A methionine set among the acidic side chains of a helix was the landmark of this site on Jac1, the mitochondrial J-type co-chaperone of Schizosaccharomyces pombe. The binder was a 119-residue nanobody. All structures and changes in binding were computed, and none was checked by experiment.

Target: FHSSSCQSEAKNFYKQFEGDISDPPPKGPFDIDLGALKSSYLRKMKTLHPDVAQGKDAALAQRDSAELSKAYNTLKAPLTRAEYILQLQGINPVSEDISNSDPEFLMEIMDVHENISASRDSPEKLLQLSQENQGRKVQEINEIRKAMESSNWDSALLYVNRLRYWNTIDKILHDL

Starting nanobody: EVQLVESGGGLVQPGGSLTLSCAASGFTFSSNALAWYRQAPGKKRELVAGITSGGSTIYMDSVKGRFTISRDNAKNSVYLQMNSLRAEDTAVYYCATRTFGSYTYMDVWGQGTLVTVSS

A model of the two together, with the target as the first chain:
Amino acid sequence: FHSSSCQSEAKNFYKQFEGDISDPPPKGPFDIDLGALKSSYLRKMKTLHPDVAQGKDAALAQRDSAELSKAYNTLKAPLTRAEYILQLQGINPVSEDISNSDPEFLMEIMDVHENISASRDSPEKLLQLSQENQGRKVQEINEIRKAMESSNWDSALLYVNRLRYWNTIDKILHDL
Amino acid sequence: EVQLVESGGGLVQPGGSLTLSCAASGFTFSSNALAWYRQAPGKKRELVAGITSGGSTIYMDSVKGRFTISRDNAKNSVYLQMNSLRAEDTAVYYCATRTFGSYTYMDVWGQGTLVTVSS
Repeated sequence: FHSSSCQSEAKNFYKQFEGDISDPPPKGPFDIDLGALKSSYLRKMKTLHPDVAQGKDAALAQRDSAELSKAYNTLKAPLTRAEYILQLQGINPVSEDISNSDPEFLMEIMDVHENISASRDSPEKLLQLSQENQGRKVQEINEIRKAMESSNWDSALLYVNRLRYWNTIDKILHDL
Repeated sequence: EVQLVESGGGLVQPGGSLTLSCAASGFTFSSNALAWYRQAPGKKRELVAGITSGGSTIYMDSVKGRFTISRDNAKNSVYLQMNSLRAEDTAVYYCATRTFGSYTYMDVWGQGTLVTVSS
């Protein structure tokens, strides 16, 4: 089986939006202008319009639109964006469970889960827990930004793993 | 006022045992996670053991199997049973708790109790 790693530059999600968004860290900022990203996405999707494409050309347009949508959905969210940037650096973003290296964080995660369970019948307490969790996500995103913009990939991986836990908690709170 | 008071520190020989106690006052104890931290000279303060409001426990690897954290909500107390003590366990031990609404590490701390493990 031939590795597709030799095609990584052609499949770089940032290249799909070249000219409309900045380069990824370390060359550019972690943050993306989401308005510019969305505008670029919508404009490029129009050029993949299937009305003028048939047979082989329609199949290419469908594949290209799927690739563009994957790039957009990956870059628009801080967690998936950060995971993708780590992959560009040759780092597996889910290579190690943070619980093995940070017992204090594991304790915090367990306590948050227990507090959610204890509060499931109180909309007011659940709203407060959700607001607290948003604060945690913002703190982790700030640390990811700092780490990536200073090329500190070990710290970036640490904070990406932490953000993943808070995103899971966010989904739990949303689904209640 | 919220207070945490540690006791039970002292001088002990290697291989010995001590029980640390932390008495809490000024808040409803049963809803709070509690932990023991320690700080050796010239080192950063580190988590030793923690216990959540629901009773789940966490230990740092170097103390696992030797130390046991427990809580008694009726006595508003948390305990650290320390067995098979080693010289590297020498430190000031602090009790800490998380209060409701905190996103960060523990926000209320005791004054600490000294444990010295020496021949």

Numbering is sequential along each chain, with no antibody scheme. That methionine, target M107, lay against binder I58. Nearby, framework Y37 and L47 met target E104, and CDR2 hydrogen-bonded to target D111 and E114. CDR3 reached toward a second helix, around target R136.

## Variant 1: A33->Y + I58->V + F100->W

In CDR1, A33 grazed target M107 and D111. In CDR2, I58 covered target P103, L106, M107 and M110, while F100 in CDR3 rested on target Q128. The predicted interface was about as good as before, so the start remained the working design.

Y33 packed against target M107 and D111, V58 lost target M110, and W100 met target Q131 and hydrogen-bonded to E132. Gains and losses may have cancelled.

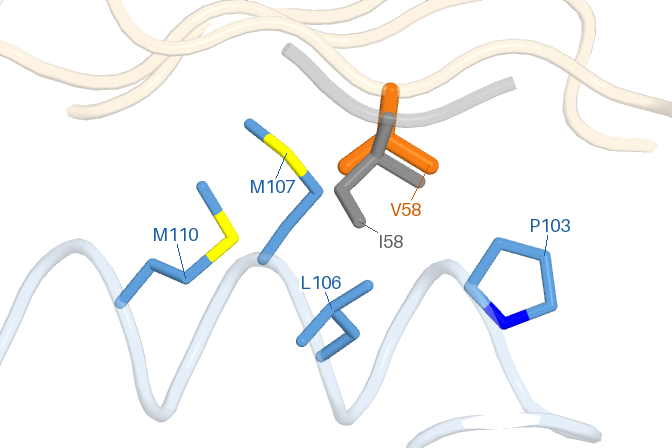
I58->V beside target P103, L106, M107 and M110, with the old side chain gray, the new one orange and target residues blue. Only one of the repeated predictions is pictured each time, with dashes for its possible hydrogen bonds; the text follows the consensus of the predictions, so the two can differ.

## Variant 2: I58->V + S102->G + T104->H

I58 sat on the target's hydrophobic patch, while S102 and T104 in CDR3 had no lasting contacts. These mutations were predicted to tighten binding, and the variant became the working design.

V58 retained target P103, M107 and M110, and neither G102 nor H104 engaged. The smaller valine may have fitted the patch more comfortably, though the contacts did not explain the gain.

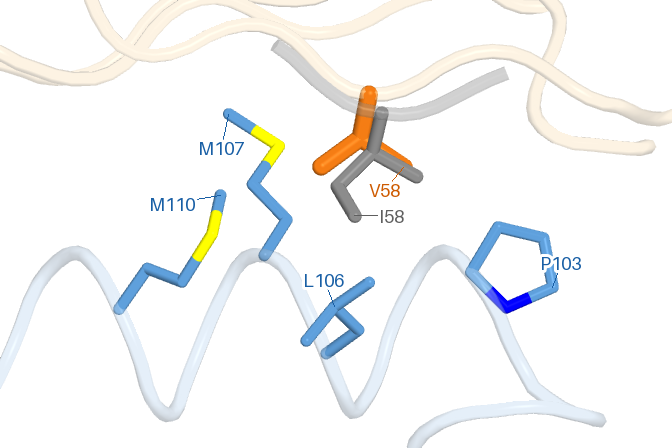
I58->V with target P103, L106, M107 and M110.

## Variant 3: G102->S + H104->T

Reverting these two noncontacting residues left only V58 changed from the start. The variant was modelled as about equally effective, and the working design kept G102 and H104.

T104 only brushed target Q139, and S102 found no partner. This pointed to V58 as the main source of the previous gain, perhaps offset by its companions in variant 1.

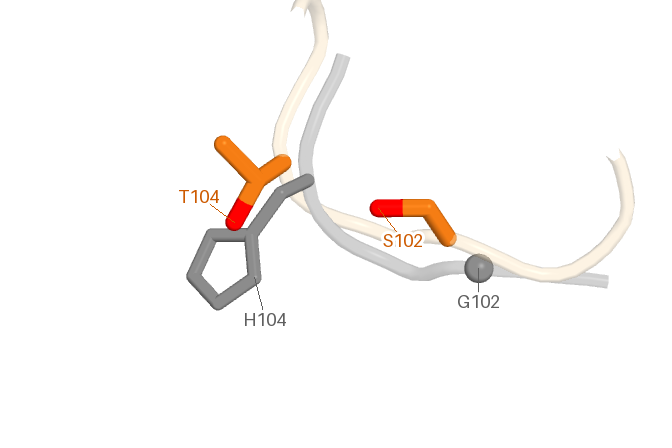
H104->T + G102->S, with no target residue near enough to draw.

## Variant 4: T99->L + F100->W

Neither CDR3 residue touched the target consistently in the working design. The computed interface improved slightly, and both mutations were carried forward.

L99 and W100 also lacked steady contacts. An effect on loop shape was possible, but neither could be credited alone.

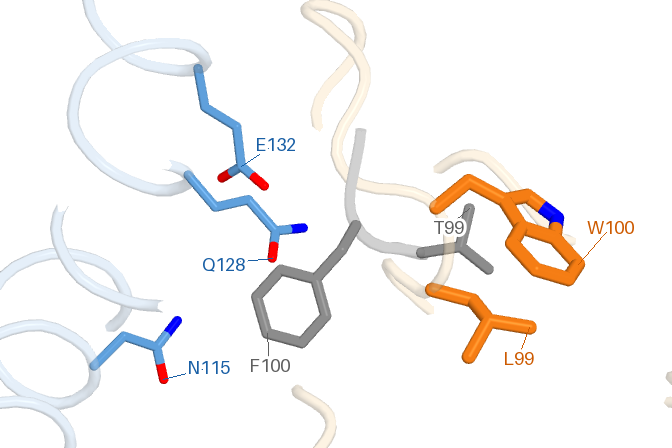
F100->W + T99->L near target N115, Q128 and E132.

## Variant 5: N32->R + L99->V

Binder N32 and L99 had no regular target partners. Their replacement left predicted binding neither tighter nor looser, and was not kept.

R32 and V99 stayed unengaged, although binder A33 gained packing with target D111, and binder T52 with target M110. A positive charge without a partner seemed to offer little, even at this acidic site.

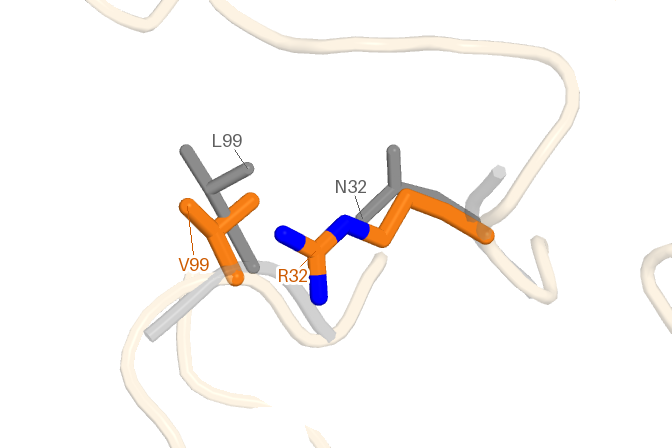
N32->R + L99->V, with no target residue within drawing range.

## Variant 6: S31->R + A33->W + G102->K

Binder A33 lightly touched target M107 and D111; S31 and G102 made no stable contact. The variant was predicted to be a weaker binder and was dropped.

W33 pressed on target M107 and D111, R31 grazed target Q128, and K102 stayed free. Binder A35 lost target M107, V58 lost target L106, and R98 switched its salt bridge from target E132 to E108. In this pose, the bulky indole may have displaced neighbouring packing.

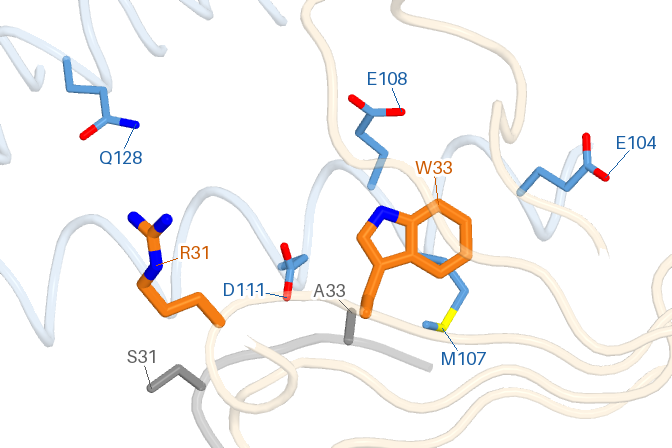
A33->W + S31->R with target E104, M107, E108, D111 and Q128.

## Variant 7: R98->K + M106->Y

Binder R98 formed a salt bridge with target E132, near the like charge of target R136, and binder M106 lay against target M107. The modelled interface came out about level, leaving the working design unchanged.

K98 paired with target E108, while Y106 held no contact. Binder W100 gained target E132, but V58 lost target L106 and M110. Relief of charge repulsion may have balanced the lost hydrophobic packing.

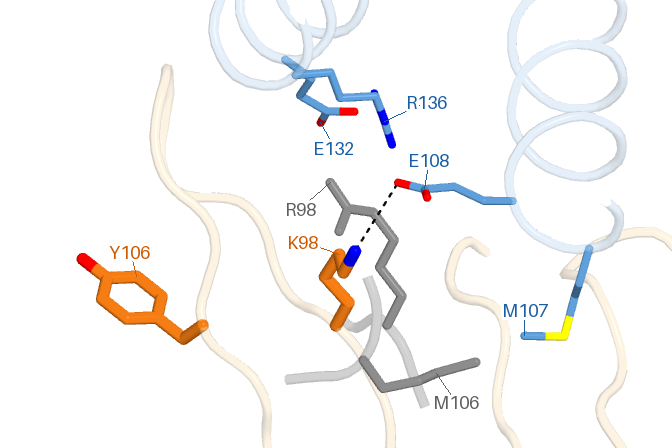
R98->K + M106->Y with target M107, E108, E132 and R136.

## Variant 8: W100->F + G102->S + H104->T

None of the three outgoing CDR3 residues had a persistent contact. Reverting them was predicted to loosen binding, so the working design stood.

T104 hydrogen-bonded to target Q139, but binder R98 lost its bridge to target E132, and binder Y105 left target M107 and E108. Since the other two reversions were neutral in variant 3, losing tryptophan was the likeliest cause, presumably acting through the loop.

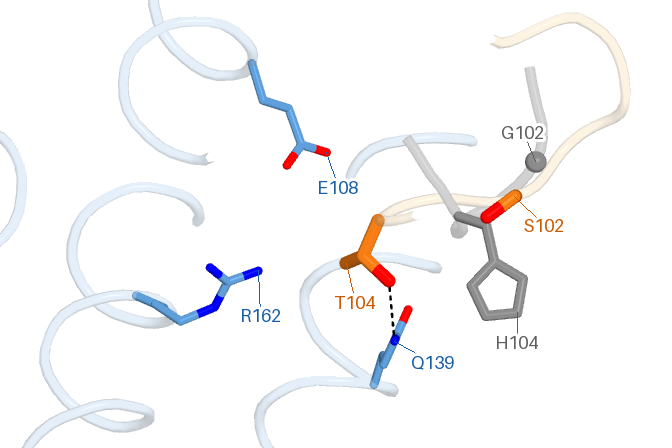
H104->T + G102->S with target E108, Q139 and R162.

## Variant 9: S31->E + A33->W + G102->K

Of these binder residues, only A33 reached the target, skimming M107 and D111. The variant was computed to be a far weaker binder and was discarded.

W33 covered both those residues, E31 brushed target K125, and K102 had no partner. Binder A35 and Y105 lost target M107, and R98 lost target E132. Only position 31 differed from variant 6, suggesting that glutamate suited this pose less than arginine, perhaps because the site was acidic.

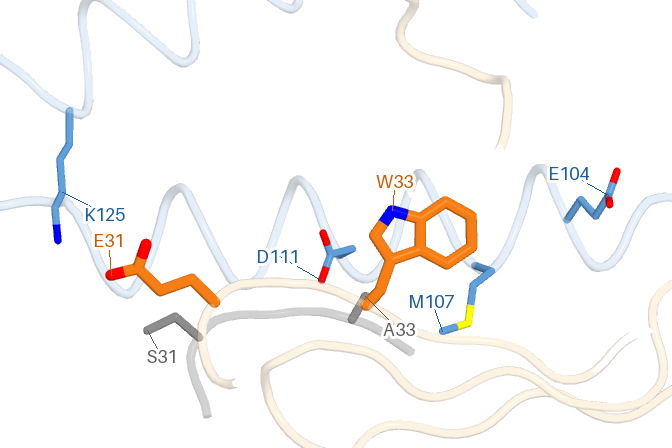
A33->W + S31->E with target E104, M107, D111 and K125.

## Variant 10: L99->V + H104->T

Binder L99 and H104 both lacked steady contacts. The predicted interface was slightly better, and this became the working design.

Neither new side chain engaged, but the pose shifted. Binder R98 traded target E132 for E108, A33 settled on target D111, and T52 gained target M110, while A35 lost target M107 and V58 lost target M110. The G102 backbone now hydrogen-bonded to that of target E132. The benefit probably came from this reseating.

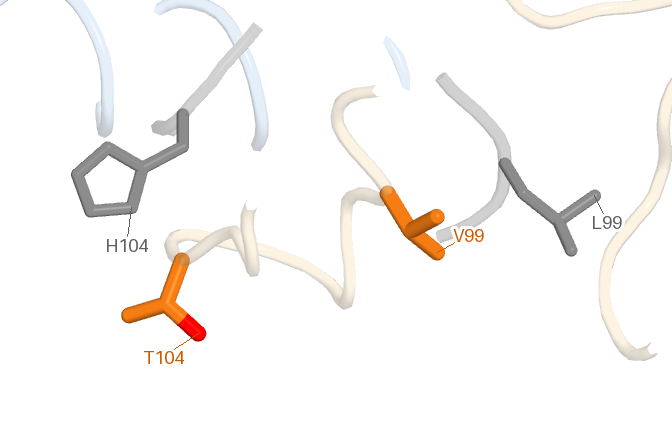
L99->V + H104->T, with no target residue close enough to show.

## Variant 11: S31->E + A33->W + G102->K

In the shifted pose, S31 grazed target D111 and N115, A33 rested on target D111, and G102 held its backbone bond. The mutations left expected binding about unchanged and were not adopted.

E31 formed a salt bridge with target K125. W33 covered target M107 and D111 and hydrogen-bonded to E108, while K102 kept the backbone bond and lay along target Q131. The new pose apparently accommodated a set that had been very costly before.

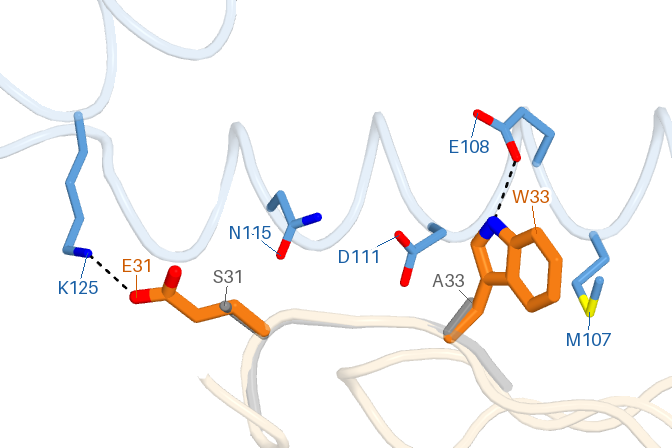
A33->W + S31->E with target M107, E108, D111, N115 and K125.

## Variant 12: S31->R + A33->W + G102->K

Again, S31 and A33 started beside target D111, with G102 bonded to target E132. This variant was predicted to bind about equally well, so nothing was carried forward.

R31 made a salt bridge to target E132 and a backbone hydrogen bond with target N115, and W33 repeated its variant 11 contacts. K102 touched target Q131 but lacked the backbone bond, and binder S53 lost its bond to target N115. New polar contacts seemingly just replaced old ones.

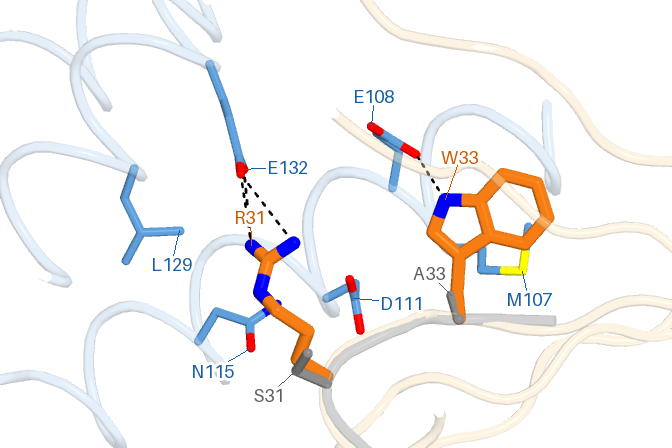
S31->R + A33->W with target M107, E108, D111, N115, L129 and E132.

## Variant 13: A33->V + V99->T + G102->S

Binder A33 contacted target D111, V99 had no partner, and G102 bonded to target E132. The computed interface was far worse, and the working design was retained.

V33 added target M107 and T99 stayed unengaged, but S102 lost the backbone bond. Binder W100 moved from target G135 and R136 to Q128, and binder R98 approached the positive target R136. Serine at 102, tolerated in variant 3, may have suited the shifted loop poorly, though no mutation was isolated.

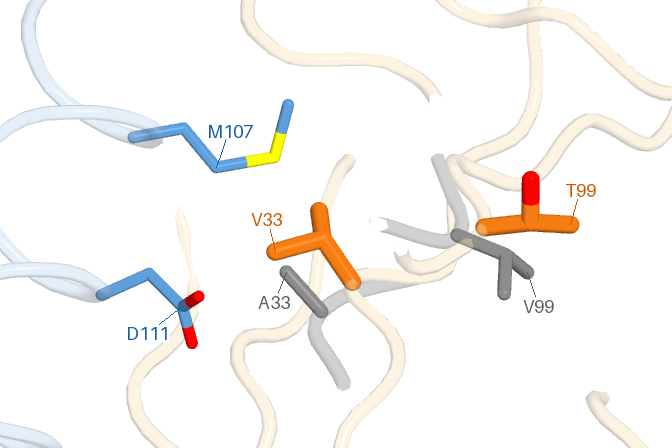
A33->V + V99->T with target M107 and D111.

## Variant 14: A33->H + V99->T + G102->S

The starting contacts were again A33 with target D111 and G102 with target E132, with none for V99. These mutations were predicted to make binding far looser and were set aside.

H33 packed against target M107 and D111 and hydrogen-bonded to the latter. However, S102 merely grazed target E132, W100 lost target R136, and Y103 lost target Q134. Two large losses with different residues at 33 implicated the shared V99->T + G102->S pair.

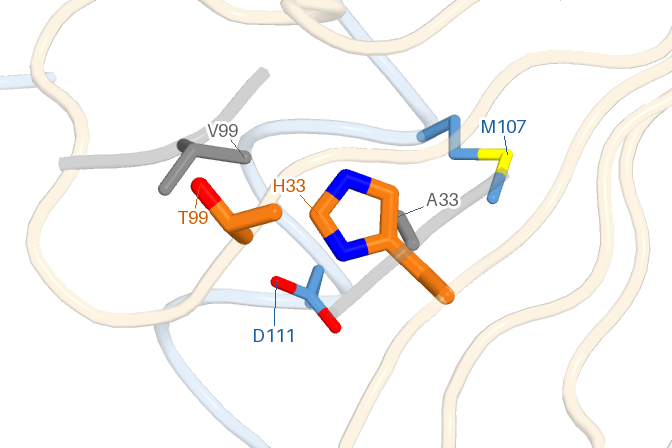
A33->H + V99->T with target M107 and D111.

## The resulting design

The best design overall was variant 10, carrying I58->V + T99->V + F100->W + S102->G relative to the start. It was predicted to bind far better than the starting nanobody, with moderate confidence in the modelled interface.

Final nanobody: EVQLVESGGGLVQPGGSLTLSCAASGFTFSSNALAWYRQAPGKKRELVAGITSGGSTVYMDSVKGRFTISRDNAKNSVYLQMNSLRAEDTAVYYCATRVWGGYTYMDVWGQGTLVTVSS

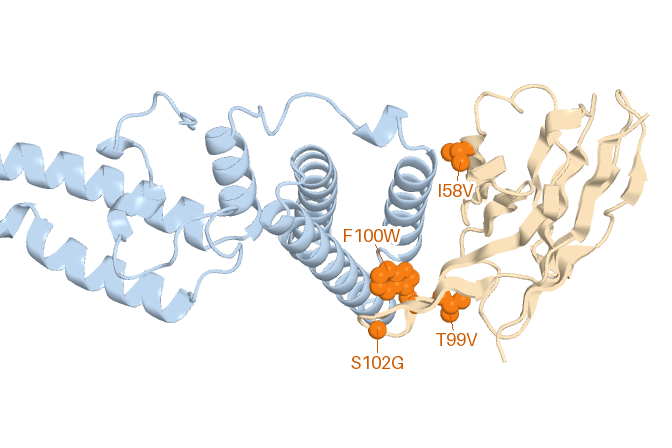
The final complex, with the target pale blue, the binder pale orange and side chains that differ from the start as orange spheres.

For this target, the predictions favored a compact hydrophobic valine at binder position 58 against target M107, with framework Y37 and L47 covering the target's P103 and E104. Small CDR2 residues (T52, S53, G54 and S56) supplied hydrogen bonds to target D111, E114 and N115, and a positive side chain at binder 98 paired with target E108. On the second helix, the favored arrangement put W100 across target E132, G135 and R136, Y103 against target Q131 and Q134, and the G102 backbone on target E132, possibly supported by a nonpolar residue at binder 99.

The predictions argued against pairing threonine at binder 99 with serine at 102 in the final pose. They also gave no reason to enlarge A33 or add charge at binder 31 or 32: variants that did so gained contacts, but at best matched the working design.